# Antibody mutations at a surface site of human PPT2

A tryptophan on a helix, with a phenylalanine nearby, is the most distinctive residue of this site on human lysosomal thioesterase PPT2. Around it, strands and loops present acidic side chains and exposed backbone to an antibody Fv. All structures and binding effects described here were computed, and none was measured.

Target sequence: SYKPVIVVHGLFDSSYSFRHLLEYINETHPGTVVTVLDLFDGRESLRPLWEQVQGFREAVVPIMAKAPQGVHLICYSQGGLVCRALLSVMDDHNVDSFISLSSPQMGQYGDTDYLKWLFPTSMRSNLYRICYSPWGQEFSICNYWHDPHHDDLYLNASSFLALINGERDHPNATVWRKNFLRVGHLVLIGGPDDGVITPWQSSFFGFYDANETVLEMEEQLVYLRDSFGLKTLLARGAIVRCPMAGISHTAWHSNRTLYETCIEPWLS

Starting antibody: VH: QVQLVQSGAEVKKPGSSVKVSCKASGGTFSNYAISWVRQAPGQGLEYLGYIIPEYGTANYNEKFKGRVTITADKSTSTAYMELSSLRSEDTAVYYCARGSKWFDSTPYYMDVWGQGTMVTVSS VL: DVVMTQSPLSLPVTLGQPASISCRSSQSLVHSDGNTYLYWFQQRPGQSPRRLIYKVSNRDSGVPDRFSGSGSGTDFTLKISRVEAEDVGVYYCMQGTYWPYTFGQGTKLEIK

Co-folded model of the target and the binder:
Amino acid sequence: SYKPVIVVHGLFDSSYSFRHLLEYINETHPGTVVTVLDLFDGRESLRPLWEQVQGFREAVVPIMAKAPQGVHLICYSQGGLVCRALLSVMDDHNVDSFISLSSPQMGQYGDTDYLKWLFPTSMRSNLYRICYSPWGQEFSICNYWHDPHHDDLYLNASSFLALINGERDHPNATVWRKNFLRVGHLVLIGGPDDGVITPWQSSFFGFYDANETVLEMEEQLVYLRDSFGLKTLLARGAIVRCPMAGISHTAWHSNRTLYETCIEPWLS
Amino acid sequence: QVQLVQSGAEVKKPGSSVKVSCKASGGTFSNYAISWVRQAPGQGLEYLGYIIPEYGTANYNEKFKGRVTITADKSTSTAYMELSSLRSEDTAVYYCARGSKWFDSTPYYMDVWGQGTMVTVSS
Amino acid sequence: DVVMTQSPLSLPVTLGQPASISCRSSQSLVHSDGNTYLYWFQQRPGQSPRRLIYKVSNRDSGVPDRFSGSGSGTDFTLKISRVEAEDVGVYYCMQGTYWPYTFGQGTKLEIK
Repeated sequence: SYKPVIVVHGLFDSSYSFRHLLEYINETHPGTVVTVLDLFDGRESLRPLWEQVQGFREAVVPIMAKAPQGVHLICYSQGGLVCRALLSVMDDHNVDSFISLSSPQMGQYGDTDYLKWLFPTSMRSNLYRICYSPWGQEFSICNYWHDPHHDDLYLNASSFLALINGERDHPNATVWRKNFLRVGHLVLIGGPDDGVITPWQSSFFGFYDANETVLEMEEQLVYLRDSFGLKTLLARGAIVRCPMAGISHTAWHSNRTLYETCIEPWLS
Repeated sequence: QVQLVQSGAEVKKPGSSVKVSCKASGGTFSNYAISWVRQAPGQGLEYLGYIIPEYGTANYNEKFKGRVTITADKSTSTAYMELSSLRSEDTAVYYCARGSKWFDSTPYYMDVWGQGTMVTVSS
Repeated sequence: DVVMTQSPLSLPVTLGQPASISCRSSQSLVHSDGNTYLYWFQQRPGQSPRRLIYKVSNRDSGVPDRFSGSGSGTDFTLKISRVEAEDVGVYYCMQGTYWPYTFGQGTKLEIK
């Protein structure tokens, strides 16, 4: 039988968005128990990410307990950051495949319709003034805002991303790294036509330098220092990269070719 | 100095399939996107899809989904485009083109083109 | 799909005179990263297309400086300051911001 699958949704999202993904899993892995977590839906997805991590942790504990052989995580967009934090804070997780669907793993620096709706007069060049304030950090989208032109403010003000990346010292860094390294596979999915995740290479732990040149995962300080285990995972052969063009941000969980190429092989 | 050399012209009947090859020489292949574009006689350009050979990931213009398959063989530095259920309106010159590396900001925008392969569909 | 509309579709020009080709998109081509993925290609008679301009205004290597691109949002222009005999062919704009990538209909440049 197949391991259970837990699905974690993204910003302004809900469990219904995954009905096509559920259909694909049922077709290729019949009998798989799939749970799409119905927490922090819609506007509730704007709550601070540490609140969301706590809530999702409480929801996944009983599912993992019933599956001692392990589970898989499929985590979409903002949900991929929630899942990565879960894997760091849970010393008893039993996740085999962590499948990250177009998640802003190294942060977000893009002018999107989501940001215009939330902060209608702001542009990416000045959003740091809002996001790197205590008030701004109360919104999930600001918890992973990463302005490459204000890195000192990011490192000081980020209440979430700089901590889970090990970019700012904290007493739990060694334990979080140990916990994250318990994962069997890290499957990174994204592509240039996403249109929301900016740079799209953030889904592969790439990000801008100060000149807005994208540096790959292996060029990032967090990789080189192995601050949360990326270098160790790559050396272990546990990182799978699956880039696919031609998929918009809202289509990652409803594209059959993407599922068959990038997701299906990892749902043992 | 990379060059893309395509297979020769083909004449096909309606309902059959055609497979066009695109071989890269003089440069690296696997970590670049390879695009396929067609041009019907006297008409403009139409994008079919692409592949990144390093990862085997391909995607297609929805207009052709179900009929087009794009593959690559890294060991021979060759990409393939197969179009099935051919119709007379599929008569066109089919081009392959190489983009930039997959992680660049513009990995799929065709800076090097093959010579083209004429596919004629007639009964 | 994003519709790319070129004008004129046919452009007879006297040698040495300027030429201007317009391209309009059905929606803004400004990406969330601030770039505009608008491209120009030249196809000489009997040849494969050649990329001339990338990201609105950047000339590719080997493209003469008499070619220039401009525009923003939905409206873009390719200009040739002085048309030479070798410039005969069909010019296409292409957008790369939204999948599937789409081309304009082409503008056939001819010498009068």

The prefixes H: and L: mark the antibody's heavy and light chains, and unprefixed residues belong to PPT2. Numbering is sequential along each chain.

In the starting model, CDR-H2 lay along R241 to G246, where H:Y50, H:T57 and H:N59 hydrogen-bonded to the target backbone. CDR-H3 reached W200, Q201 and F204, while CDR-L3 met D193. Each round mutated the best design so far, called the parent.

## Round 1: H:S30R and L:Y101P

Computed binding went up with H:S30R in CDR-H1 and L:Y101P in CDR-L3, and this design became the parent. Neither serine nor arginine at H:30 made a steady target contact. L:Y101 had rested against D193 and hydrogen-bonded to it, whereas the proline did neither, although nearby L:W99 gained contact with A245.

Proline restricts the backbone and may have favored a useful loop shape. The contacts alone do not explain the gain, however, and neither mutation was tested separately.

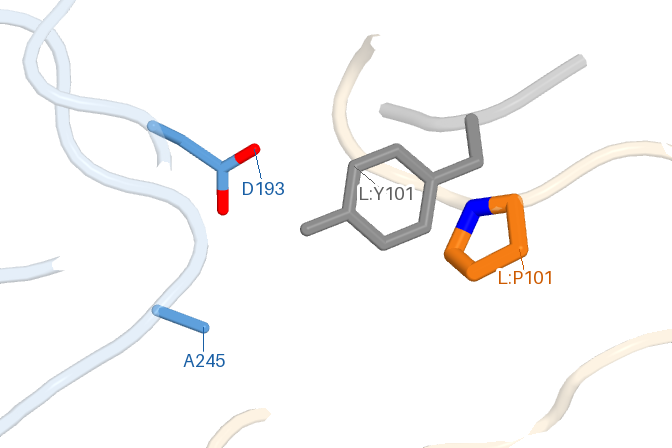
L:Y101P beside D193 and A245, with the old side chain in gray, the new one in orange and target residues in blue. The close-ups each come from a single predicted structure, whose polar contacts are dashed; the text goes by what most predictions agree on, which may be fewer bonds.

## Round 2: H:R30S and H:Y108F

Combining the reversion H:R30S with H:Y108F in CDR-H3 made predicted binding far weaker, and the parent was kept. In the parent, H:Y108 hydrogen-bonded to D193; the variant could not be placed reliably on the target. Phenylalanine lacks the hydroxyl that lets tyrosine donate a hydrogen bond to a carboxylate. That is a plausible cause, though the reversion may have contributed.

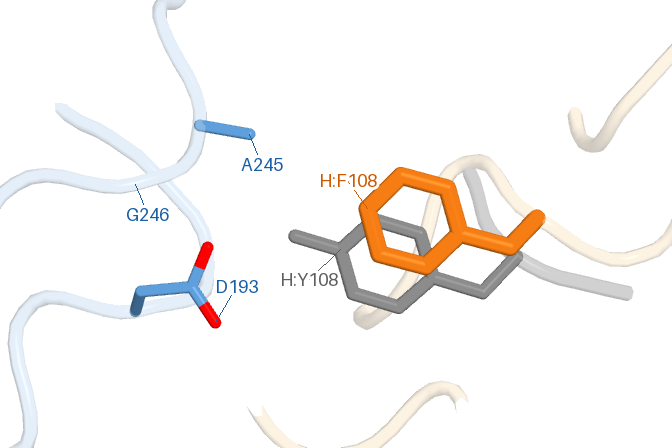
H:Y108F with D193, A245 and G246.

## Round 3: H:R30S and L:P101L

The variant carrying H:R30S and L:P101L ranked far worse and was discarded. Neither position engaged the target steadily before or after, so direct contacts offer no explanation. Leucine may have supported the CDR-L3 conformation less well than proline, but its effect cannot be separated from that of losing the arginine.

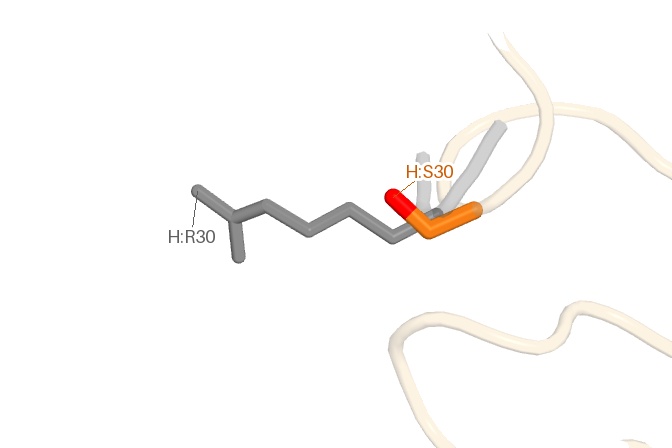
H:R30S, with no target residue near enough to be drawn.

## Round 4: H:R30S and H:N59Y

With H:R30S and the CDR-H2 mutation H:N59Y, the design came out far behind in the prediction and was dropped. H:N59 had hydrogen-bonded to the backbone of A245, and the variant gave no dependable model of the complex. A short amide suits a close approach to backbone, where a tyrosine ring may not fit. This remains an inference, since two residues changed.

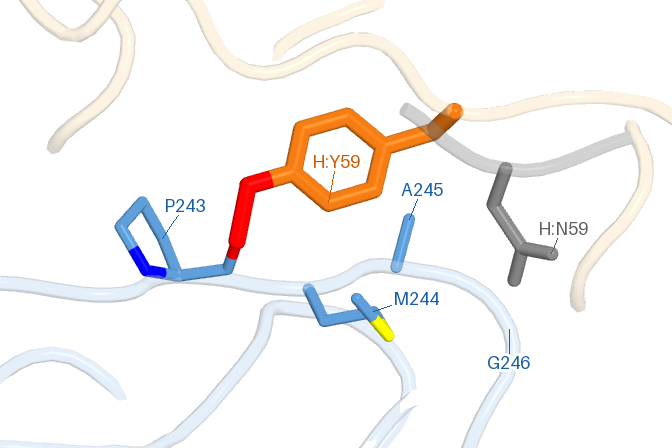
H:N59Y alongside P243, M244, A245 and G246.

## Round 5: H:K101R

H:K101R alone left computed binding about level, so the parent stayed. The CDR-H3 lysine had no steady partner, while arginine, with its longer reach and broad charged group, formed a salt bridge with E216. H:T106, H:P107 and H:Y108 gained packing against P192, A245 and D193, respectively, and L:W99 lost its contact with D193. The cost of drawing charged groups out of water may have offset the new interactions.

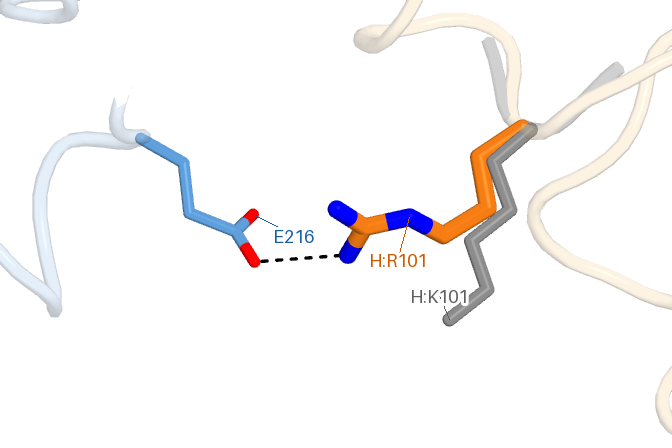
H:K101R and the target's E216.

## Round 6: L:H31R and L:S32Y

The CDR-L1 pair L:H31R and L:S32Y ranked about the same as the parent and was not retained. Arginine preserved the histidine's hydrogen bond to the P192 backbone, packed against that proline and formed a salt bridge with D193. Where serine had touched only G195, tyrosine lay along G195 to T198 and hydrogen-bonded to the I197 backbone.

Elsewhere, H:W102 gained contact with R241, but H:F103 lost its packing against Q201 and V214. Gains in one loop may thus have been paid for in another.

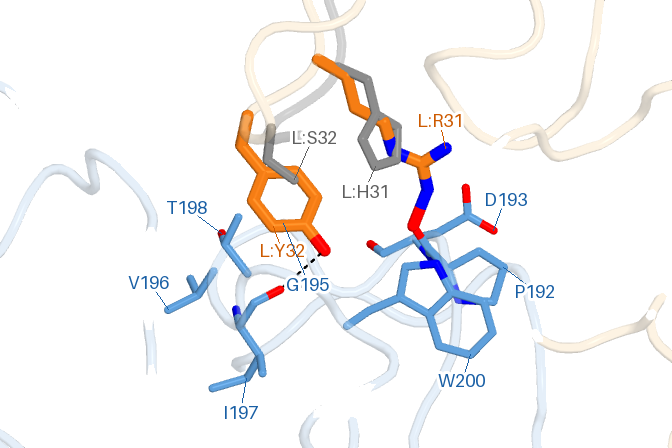
L:H31R and L:S32Y with P192, D193, G195 to T198 and W200.

## Round 7: H:A33Y

H:A33Y in CDR-H1 was predicted to boost binding and was carried forward. Alanine had made no steady contact, whereas tyrosine packed against A245. H:W102 also gained contact with R241, and H:P107 met A245 as L:W99 left it. As the only mutation, H:A33Y can take the credit. Its ring probably filled space left open beside the small side chain of A245.

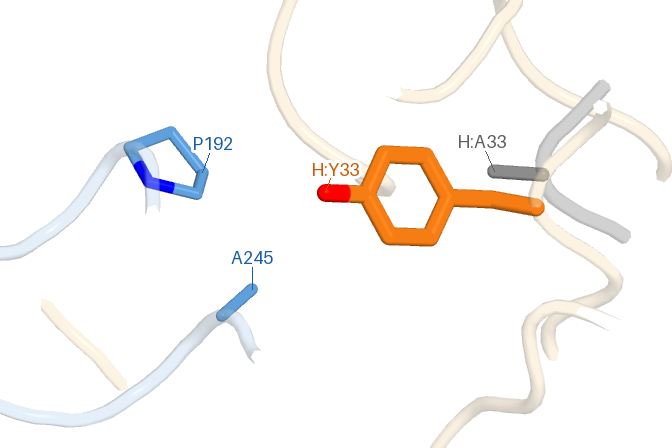
H:A33Y near P192 and A245.

## Round 8: H:R30S, H:Y33A and H:D104G

Together, H:R30S, H:Y33A and H:D104G left predicted binding essentially unchanged, and the parent was kept. The contact between H:Y33 and A245 disappeared. In CDR-H3, H:D104 had only grazed Q201, but the glycine hydrogen-bonded to it through its backbone, while H:F103 lost its own such bond.

H:K101 now paired with E216 and H:F103 met P192 and A245, whereas H:W102 lost contact with W200 and H:T57 with C242. Glycine's flexibility may have let the loop resettle and compensate for the missing tyrosine.

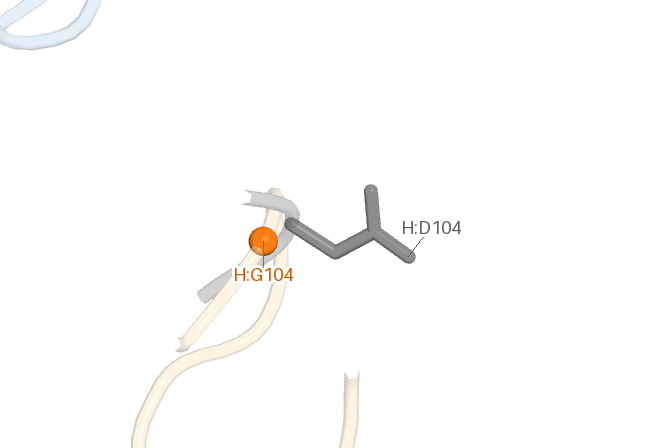
H:D104G, with no target residue within drawing distance.

## Round 9: H:R30S, H:N31S and H:Y33A

Computed binding went down sharply with H:R30S, H:N31S and H:Y33A, all in CDR-H1, and none was kept. H:30 and H:31 had no steady target contacts in either design, while A245 lost its packing with both H:33 and H:P107. Removing the tyrosine probably contributed, in line with round 7. The contacts do not account for so large a drop, however, as the same reversions were tolerated alongside H:D104G.

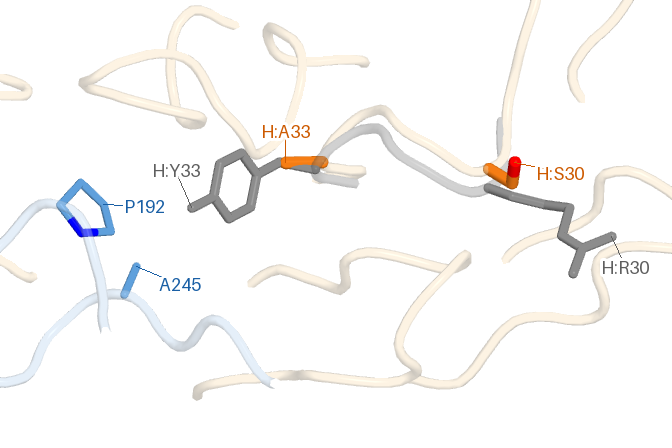
H:Y33A and H:R30S, shown with P192 and A245.

## Round 10: H:R30S, H:Y33A and H:F103L

H:R30S and H:Y33A, now joined by H:F103L in CDR-H3, were predicted to diminish binding greatly, leaving the parent in place. Phenylalanine had spread across Q201, V214, L215 and E216. Leucine kept the backbone hydrogen bond to Q201 but packed against W200 instead. Contacts from H:33 and H:P107 to A245 were lost, as was that from H:W102 to R241.

A flat ring probably covers this surface better than a branched side chain, although the reversions may share responsibility.

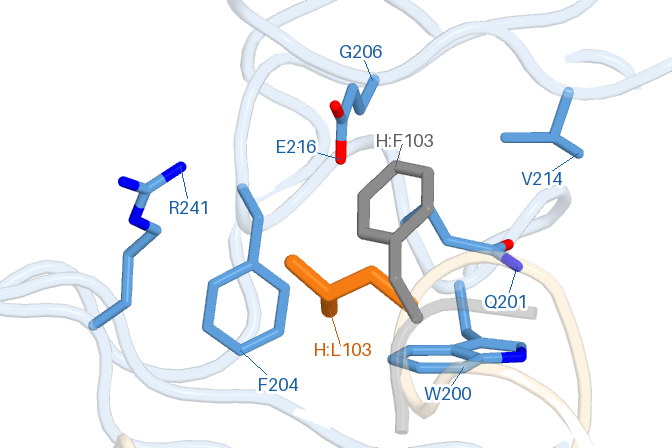
H:F103L among W200, Q201, F204, V214, E216 and R241.

## Round 11: H:R30S, H:K101R and L:Y98R

The combination of H:R30S, H:K101R and L:Y98R came out ahead in the prediction and became the parent. H:30 still had no steady contact, and H:R101 again formed the salt bridge with E216 that the parent's lysine lacked. In CDR-L3, L:R98 brushed D193, where tyrosine had made no lasting contact.

Because H:K101R had been neutral in an earlier parent, the salt bridge may not be the whole explanation. Positive charge near D193 could have helped, but the gain belongs to the combination.

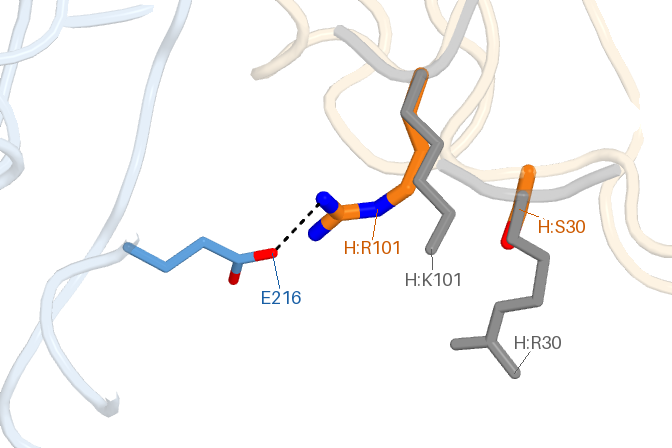
H:K101R and H:R30S, shown with E216.

## Round 12: H:W102D

Predicted binding was far weaker after the single CDR-H3 mutation H:W102D, which was rejected. The tryptophan had packed against W200, F204, R241 and P243, spanning helix and strand, and without it no reliable binding arrangement emerged. Aspartate is small and charged, so it probably could neither fill this largely nonpolar space nor tolerate burial there, even with R241 nearby.

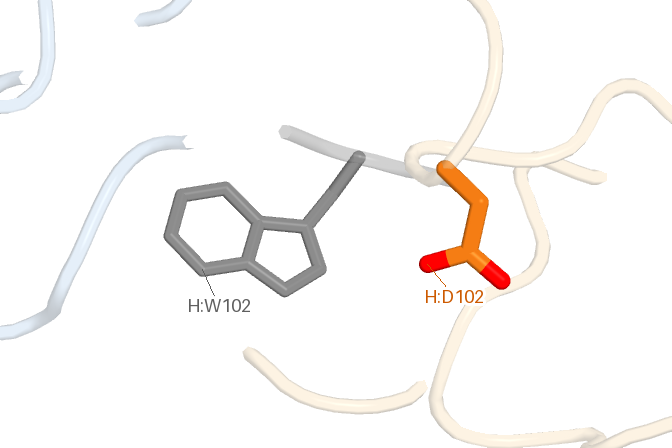
H:W102D, with the earlier antibody superimposed on the new pose.

## Round 13: L:S32Y

On its own, L:S32Y ranked level with the parent and was not adopted. Serine had touched G195, while tyrosine covered D194, G195 and V196 and hydrogen-bonded to the backbones of G195 and I197. H:K65 gained a hydrogen bond to T257 and H:T106 met P192, but H:T57 lost contact with M244 and H:Y108 lost its hydrogen bond to D193. As in round 6, a broader CDR-L1 footprint appeared to be offset elsewhere.

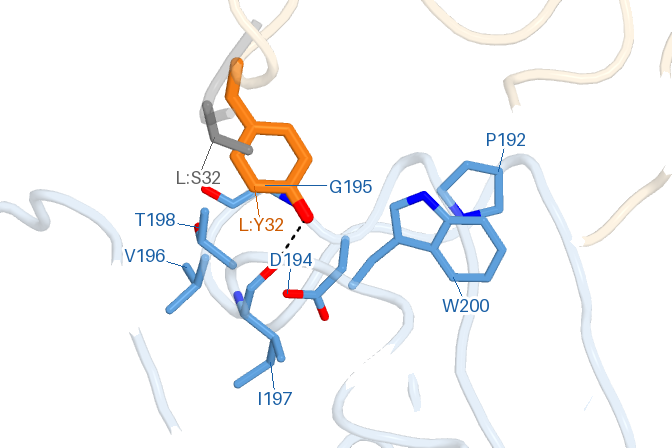
L:S32Y with P192, D194 to T198 and W200.

## Round 14: H:R101K and L:R98Y

The reversions H:R101K and L:R98Y together ranked worse, so both arginines stayed. The salt bridge to E216 and the glancing contact with D193 both vanished. Since H:S30 was unchanged, this comparison supports a contribution from the arginine pair, without showing how it was divided between them.

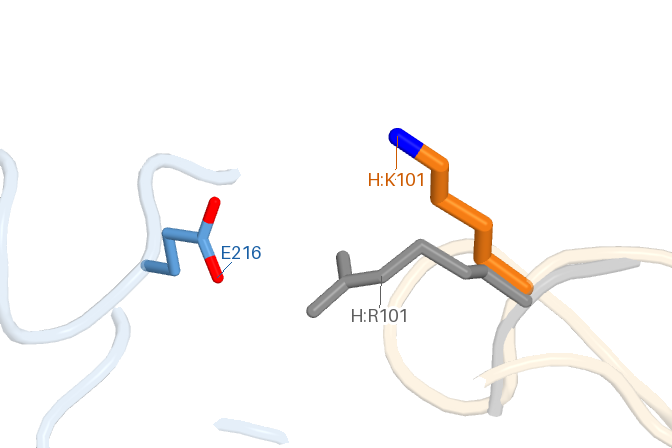
H:R101K and the target's E216.

## What the predictions favor at this site

The best design came from round 11 and carried H:A33Y, H:K101R, L:Y98R and L:Y101P. It ranked far better than the starting antibody, and its interface was modelled with confidence.

Final antibody: VH: QVQLVQSGAEVKKPGSSVKVSCKASGGTFSNYYISWVRQAPGQGLEYLGYIIPEYGTANYNEKFKGRVTITADKSTSTAYMELSSLRSEDTAVYYCARGSRWFDSTPYYMDVWGQGTMVTVSS VL: DVVMTQSPLSLPVTLGQPASISCRSSQSLVHSDGNTYLYWFQQRPGQSPRRLIYKVSNRDSGVPDRFSGSGSGTDFTLKISRVEAEDVGVYYCMQGTRWPPTFGQGTKLEIK

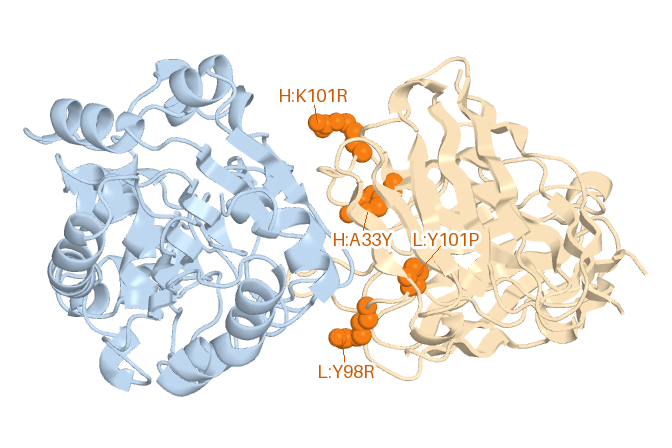
The final complex, with PPT2 in pale blue, the antibody in pale orange and side chains that differ from the start as orange spheres.

The predictions favor an aromatic core in CDR-H3, with tryptophan at H:102 against W200, F204, R241 and P243 and, less certainly, phenylalanine at H:103 across Q201 and V214 to E216. Around A245, they favor tyrosine at H:33, alongside the hydrogen bonds that H:Y50, H:T57 and H:N59 make to the target backbone. The acidic residues appear to suit hydrogen-bond donors and positive charge: H:Y108 at D193, and arginines at H:101 and L:98, taken together, near E216 and D193. Proline at L:101 may help indirectly.

The clearest thing to avoid is a small acidic residue in place of H:W102. Removing the H:Y108 hydroxyl, enlarging H:N59, or placing leucine at H:103 or L:101 also accompanied large predicted losses, though always with other mutations. Extra contacts from CDR-L1 brought no computed advantage, so any new contact should be weighed against those it displaces.